# A nanobody against a C2 domain-containing protein

How can a nanobody grip a patch that offers mostly hydrocarbon? This site, on a C2 domain-containing protein from Artiodactyla, is a stretch of β-sheet bordered by prolines and a pair of isoleucines, with polar residues around the rim. The structures and binding effects described here may be plausible, but all are computed and none is measured.

Target: MELERKRRGEKFADKKPKVQLAISYKDAKLTILVKHMKNIHLPDGSAPSAHVEFYLLPYPSEARRRKTKSVPKCTDPTYNEIVVYDEVTELQGHVLMLIVKSKTTFVGAINIQLCSVTLNEEKWYPLGNSII

Starting nanobody: DVQLQESGGGLVQAGGSLRLSCAASGSILSLVVVGWWRQAPGKEREFVARILLRNNISLADSVKGRFTISIDSAENTLALQMNRLKPEDTAVYYCFAFRLQDYWGQGTQVTVSS

Predicted complex (target, then binder):
Amino acid sequence: MELERKRRGEKFADKKPKVQLAISYKDAKLTILVKHMKNIHLPDGSAPSAHVEFYLLPYPSEARRRKTKSVPKCTDPTYNEIVVYDEVTELQGHVLMLIVKSKTTFVGAINIQLCSVTLNEEKWYPLGNSII
Amino acid sequence: DVQLQESGGGLVQAGGSLRLSCAASGSILSLVVVGWWRQAPGKEREFVARILLRNNISLADSVKGRFTISIDSAENTLALQMNRLKPEDTAVYYCFAFRLQDYWGQGTQVTVSS
């Protein structure tokens, strides 16, 4: 019992942070459904109050930044929110930059090459330790 | 904050070449987008070239085949090699970078005489 509990604890501590998205593209509109995250932590290991920020590269601007709501003190938050970019006339050459923050503190990030995405599919994406 | 400083501008005859450099105050490899924009008198600033995520290069159609953009990681600079210059390339050239916000240099004048 004690050994199994330690092994389970070590397994959970080794799980990588990730975010679940569904990406769709129709009529020059890019739509991102932000569903869930798992295993996200602040640098000190505590539960973040996380939100997700998006930029659409290569032409990022603060006016085109999109954000989700924040979910307080949760390592496995649920959002079920939609983020939309209009006037996206092609996916080739575009990168969706996704950054997870707790207030101003960085939690994780991923850059998604949009031409490589399977559209209309819910998928888990691993979160990395830096935006580049 | 990132500070950008351009150099290498000047006067050159049509058909000639210039190499622009942009020095960055922080690591240039940490920047998500780096690039060059230009603005001719009385016109809006226009895209010239960029590097996305260190390796995805794009150039404006008007400069393809003539201009090359590159990063010199040892010198921590962004470069724009401009060959076969034309009078219509005359502009102020701005270094641009993005990491969570936009950063612009002060610009360097390029003048191409006929």

Numbering is sequential along each chain, with no antibody scheme applied. Every change is in the nanobody, and each mutant is built on and compared with the incumbent, the best design so far.

## CDR2 and CDR1 over the sheet

The first mutant combines R50->F and L53->T in CDR2. R50 rests against target P58, and L53 against target V95, N111 and I132. Computed binding goes down, and no reliable binding geometry emerges. Threonine may cover this greasy spot less well than leucine, but either change could be responsible.

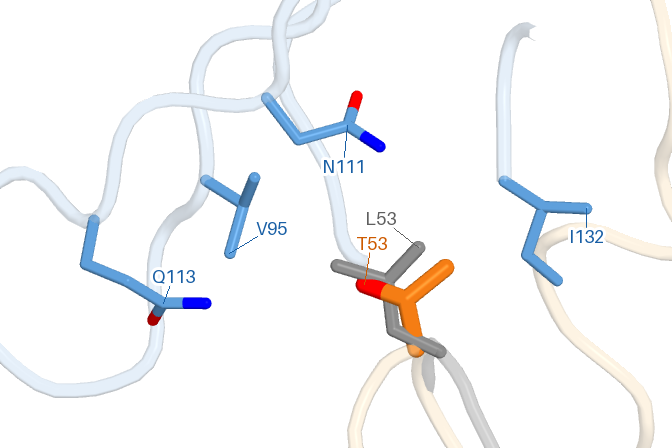
L53->T overlaid on the incumbent's pose near target V95, N111 and I132, with the old side chain gray, the new one orange and target residues blue. These views use one predicted model apiece and draw its polar contacts as dashes; the description keeps to bonds found in a majority of the models.

V32->Y alters a CDR1 valine nestled among target L57, M97 and I131. The modelled interaction gets much weaker, and the complex becomes uncertain. A tyrosine ring is probably too bulky for this space.

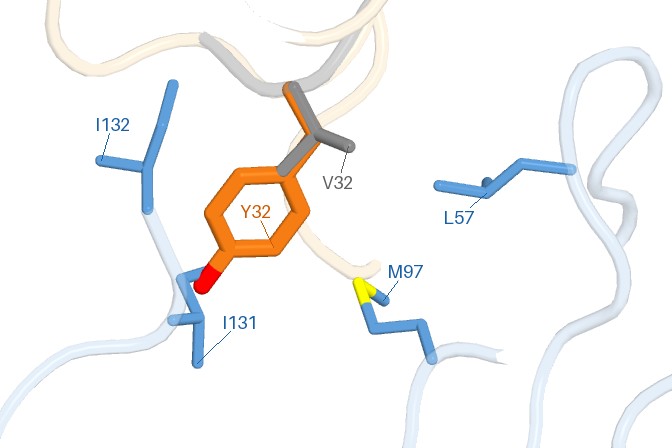
V32->Y overlaid on the incumbent's pose, with target L57, M97, I131 and I132.

## CDR3 and the neighbouring CDR1 residues

In CDR3, R99 lies against target I131. R99->N is predicted to boost binding, and this mutant becomes the incumbent. N99 has no lasting contact, but the loop's other contacts shift. Nanobody F98 trades target P60 and M97 for R64, and D102 forms a salt bridge with that arginine. L100 replaces its backbone hydrogen bond to target Y55 with packing. The gain may come from this rearrangement.

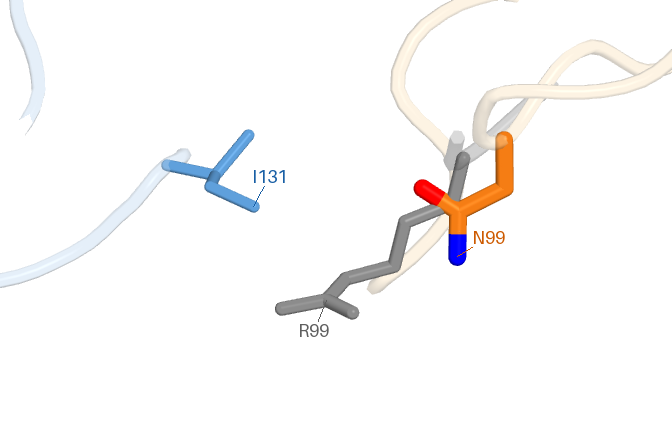
R99->N beside target I131.

V33->G removes a CDR1 side chain that only grazes target L57. Computed binding drops sharply, with no dependable placement of the nanobody. So light a contact hardly explains this; glycine may loosen the backbone that positions V32.

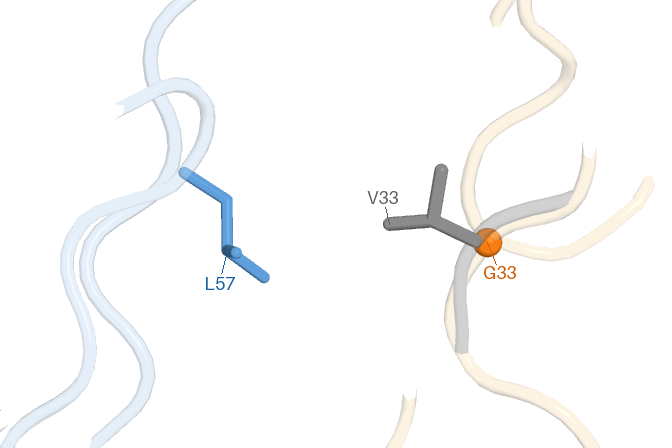
V33->G overlaid on the incumbent's pose, with target L57.

R50->G, L53->V, L100->Y and D102->L come together. R50 meets target P58, L53 covers target V95, N111 and I132, and L100 touches target Y55 and I99. D102 hydrogen-bonds to target S61 and pairs with R64. The modelled interaction gets far weaker, leaving the pose unresolved. Leucine cannot make the aspartate's polar bonds, though the other changes may matter as much.

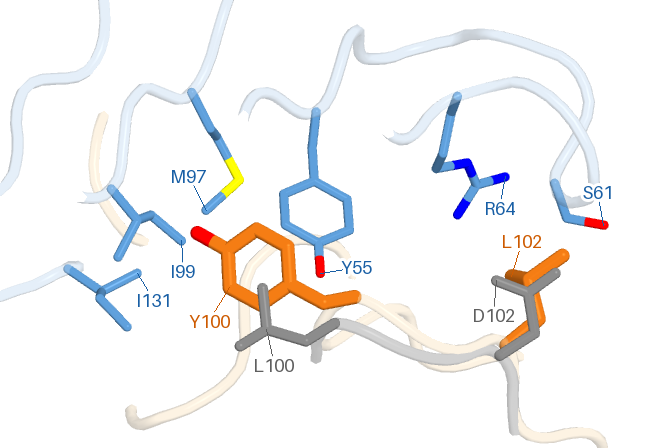
L100->Y and D102->L overlaid on the incumbent's pose, with target Y55, S61, R64, M97, I99 and I131.

The next mutant pairs V33->I with F98->W. V33 brushes target L57, while F98 sits against target Y55, L57 and R64. Computed binding goes up greatly, and both changes enter the incumbent. I33 reaches target P58 and P60, and W98 spans Y55, L57, P60 and M97. Nanobody V32 and L100 gain contact with target I131, while the D102 salt bridge disappears. The larger side chains probably bury more nonpolar surface, though their shares cannot be separated.

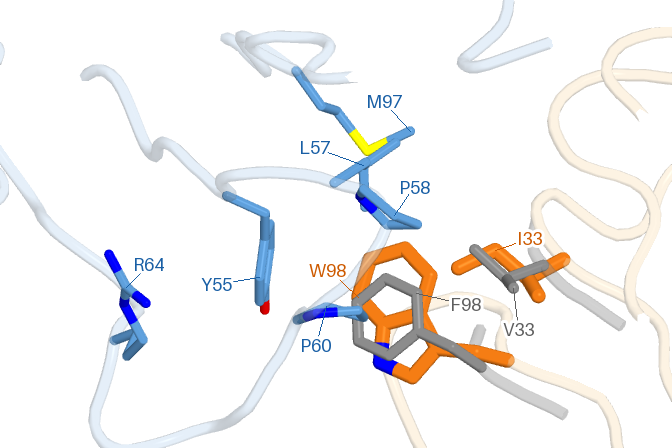
F98->W and V33->I among target Y55, L57, P58, P60, R64 and M97.

## The proline loop and the isoleucine edge

R50->K and N99->Q alter the residue leaning on target P58 and one skimming target I131. The pair is predicted to diminish binding greatly. K50 and Q99 reach those partners only faintly. Nanobody I33 loses target P58, L53 loses I132, and V32 shifts from I131 to I132. Lysine keeps the charge, so arginine's flat guanidinium group may be what suits the proline, although Q99 could also contribute.

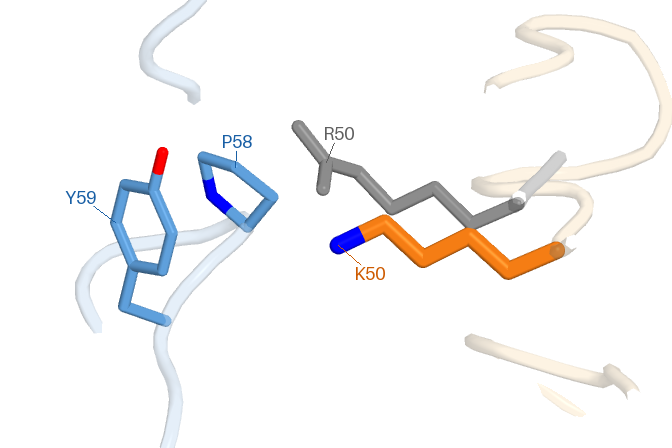
R50->K near target P58 and Y59.

S30->R lengthens a CDR1 residue in glancing contact with target I132. Computed binding stays about level, and the incumbent is retained. R30 only brushes target S130 and I132, which suggests a peripheral position with room to spare.

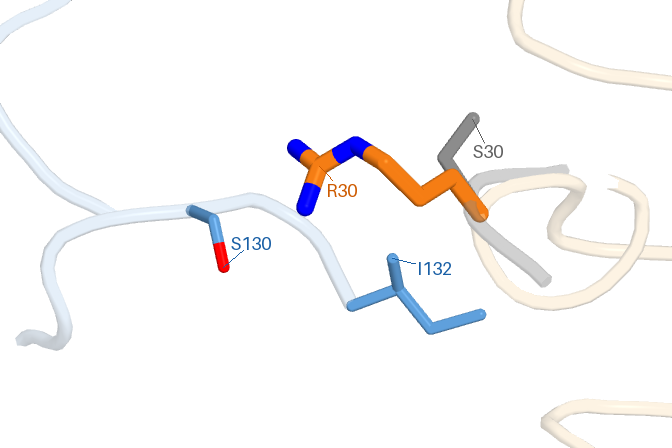
S30->R near target S130 and I132.

Another mutant carries S30->Y, V32->I, L53->Y and L100->P. S30 grazes target I132, and V32 touches target M97 and I131. L53 meets target V95, N111 and I132, and L100 meets target Y55, I99 and I131. The modelled interaction weakens severely, and no trustworthy complex forms. Crowding at 32 or 53 is a possible cause, as is proline constraining CDR3.

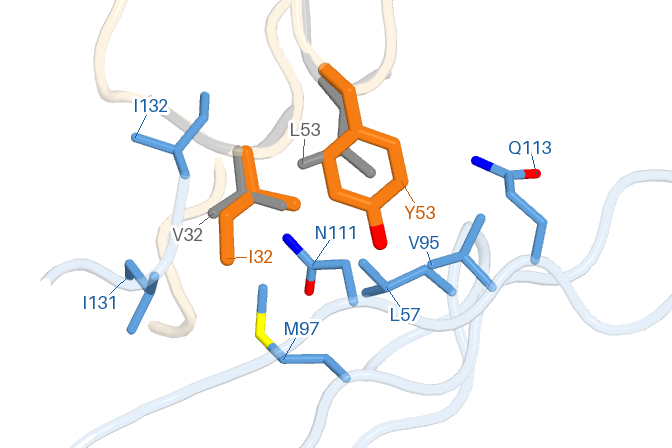
L53->Y and V32->I overlaid on the incumbent's pose, with target L57, V95, M97, N111, I131 and I132.

With R50->H and N99->A, the old residues again lie on target P58 and just within reach of target I131. Computed binding falls. H50 still meets the proline and A99 still skims the isoleucine, so the contacts do not explain the loss.

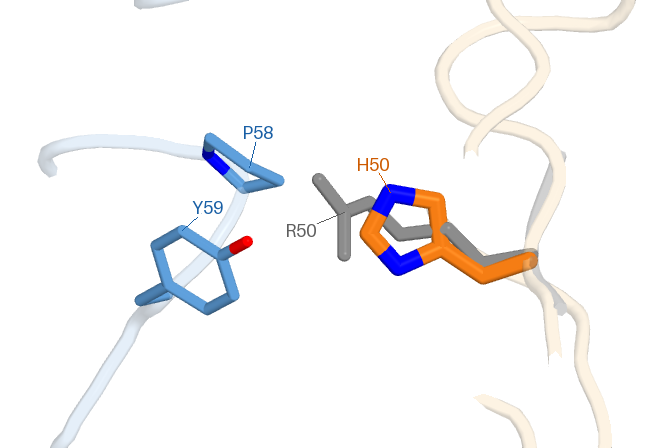
R50->H near target P58 and Y59.

## CDR2 and the hydrophobic centre

S30->R, L52->M, N55->T and N99->R are tried together. S30 and N99 lightly touch target I132 and I131, respectively. L52 rests on target L57 and V95, and nanobody N55 has no regular partner. The modelled interaction gets stronger, and all four changes pass into the incumbent. M52 contacts target L57 and P58, L53 adds L57, and R99 lies against I131 again. R30 stays marginal and T55 makes no steady contact. Flexible methionine may help CDR2 settle, but it is not tested alone. Since removing R99 was favorable earlier, its value may depend on its neighbours.

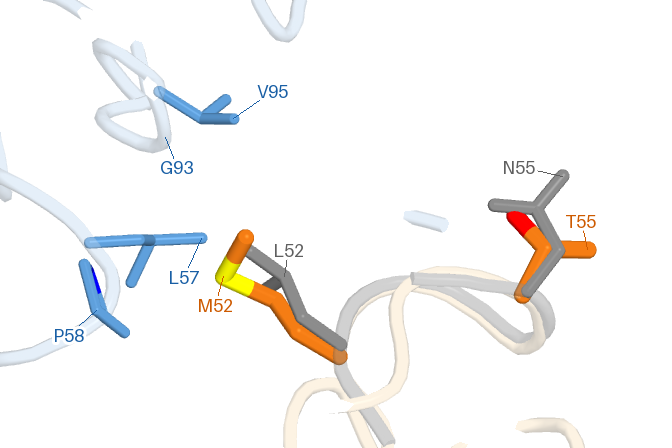
L52->M and N55->T, with target L57, P58, G93 and V95.

R50->F and L53->Y put aromatic rings where arginine touches target P58 and leucine covers target L57, V95, N111 and I132. Computed binding goes down steeply. F50 keeps the proline contact. Y53 retains L57 and N111, hydrogen-bonding to the latter, but gives up V95 and I132. Nanobody R54 also loses target I132, while V32 gains it. The hydrogen bond probably fails to repay the lost packing, though F50 may share the blame.

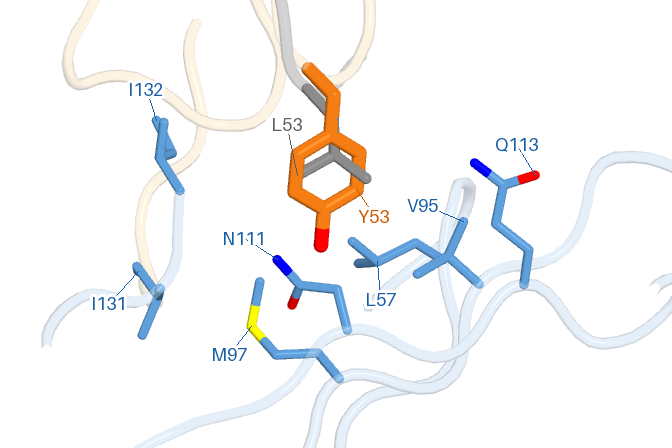
L53->Y among target L57, V95, M97, N111, I131 and I132.

V32->A trims the valine seated among target L57, M97 and I131. This is predicted to diminish binding. A32 contacts only target I132, while nanobody L53 loses I132 and R99 loses I131. Alanine seems to underfill a space that tyrosine overfills.

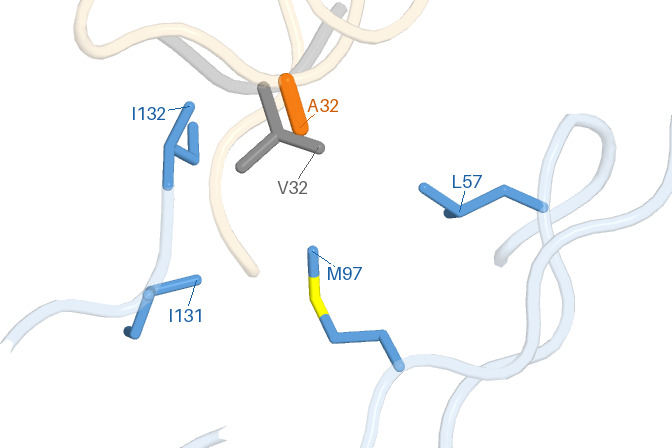
V32->A among target L57, M97, I131 and I132.

L53->P and W98->V replace the leucine over target L57, V95, N111 and I132 and the tryptophan over target Y55, L57, P60 and M97. The modelled interaction becomes much weaker, with no convincing docked arrangement. Valine probably leaves much of the indole's footprint bare, and proline may distort CDR2.

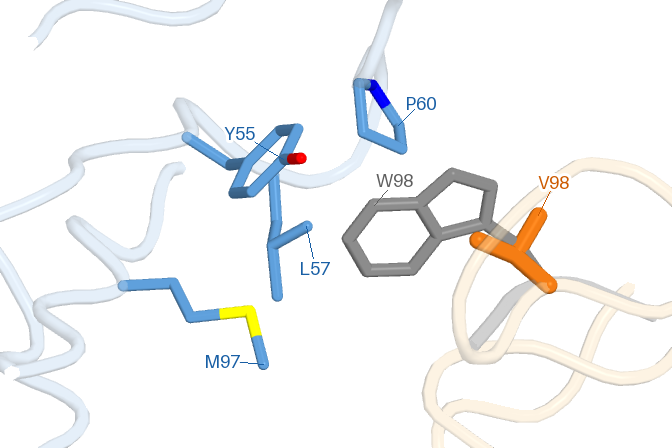
W98->V overlaid on the incumbent's pose, with target Y55, L57, P60 and M97.

L29->F, V32->I, R50->N and L53->G span CDR1 and CDR2. L29 skims target I132, V32 meets target L57, M97 and I131, and R50 meets target P58. L53 covers target L57, V95, N111 and I132. Computed binding plunges, and the nanobody's position is uncertain. Losing the leucine side chain is a plausible cause, but no change is isolated.

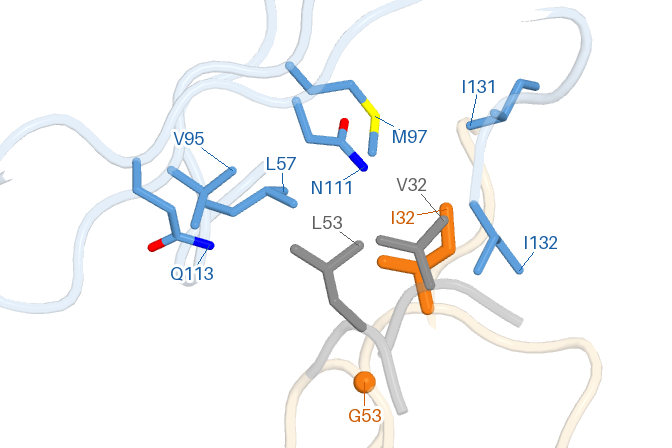
V32->I and L53->G overlaid on the incumbent's pose, with target L57, V95, M97, N111, I131 and I132.

## The whole interface

The best design carries S30->R, V33->I, L52->M, N55->T and F98->W, with position 99 back at arginine. Its interface is modelled with confidence, and its computed binding is far stronger than at the start.

Final nanobody: DVQLQESGGGLVQAGGSLRLSCAASGSILRLVIVGWWRQAPGKEREFVARIMLRTNISLADSVKGRFTISIDSAENTLALQMNRLKPEDTAVYYCFAWRLQDYWGQGTQVTVSS

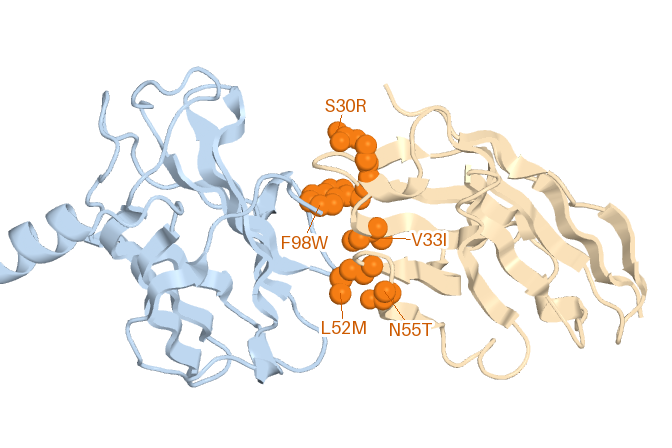
The final complex, with the target pale blue, the nanobody pale orange and side chains that differ from the start as orange spheres.

The predictions favor closely fitted nonpolar side chains around target L57 and M97. Nanobody position 32 suits valine, with both alanine and tyrosine faring worse. Isoleucine at 33 and tryptophan at 98 together extend coverage over target P58, P60 and Y55. Methionine at 52 and leucine at 53 cover the CDR2 side, while L100 meets target Y55 and I131. Arginines at 50, 54 and 99 lie along target P58, I132 and I131, respectively, though the preference at 99 appears to depend on context. Position 30 tolerates serine or arginine.

The predictions argue against resizing V32, placing glycine at 33, or trading central packing for a hydrogen bond. They also favor keeping R50 and L53: every mutant replacing either has weaker computed binding, although neither is ever changed alone.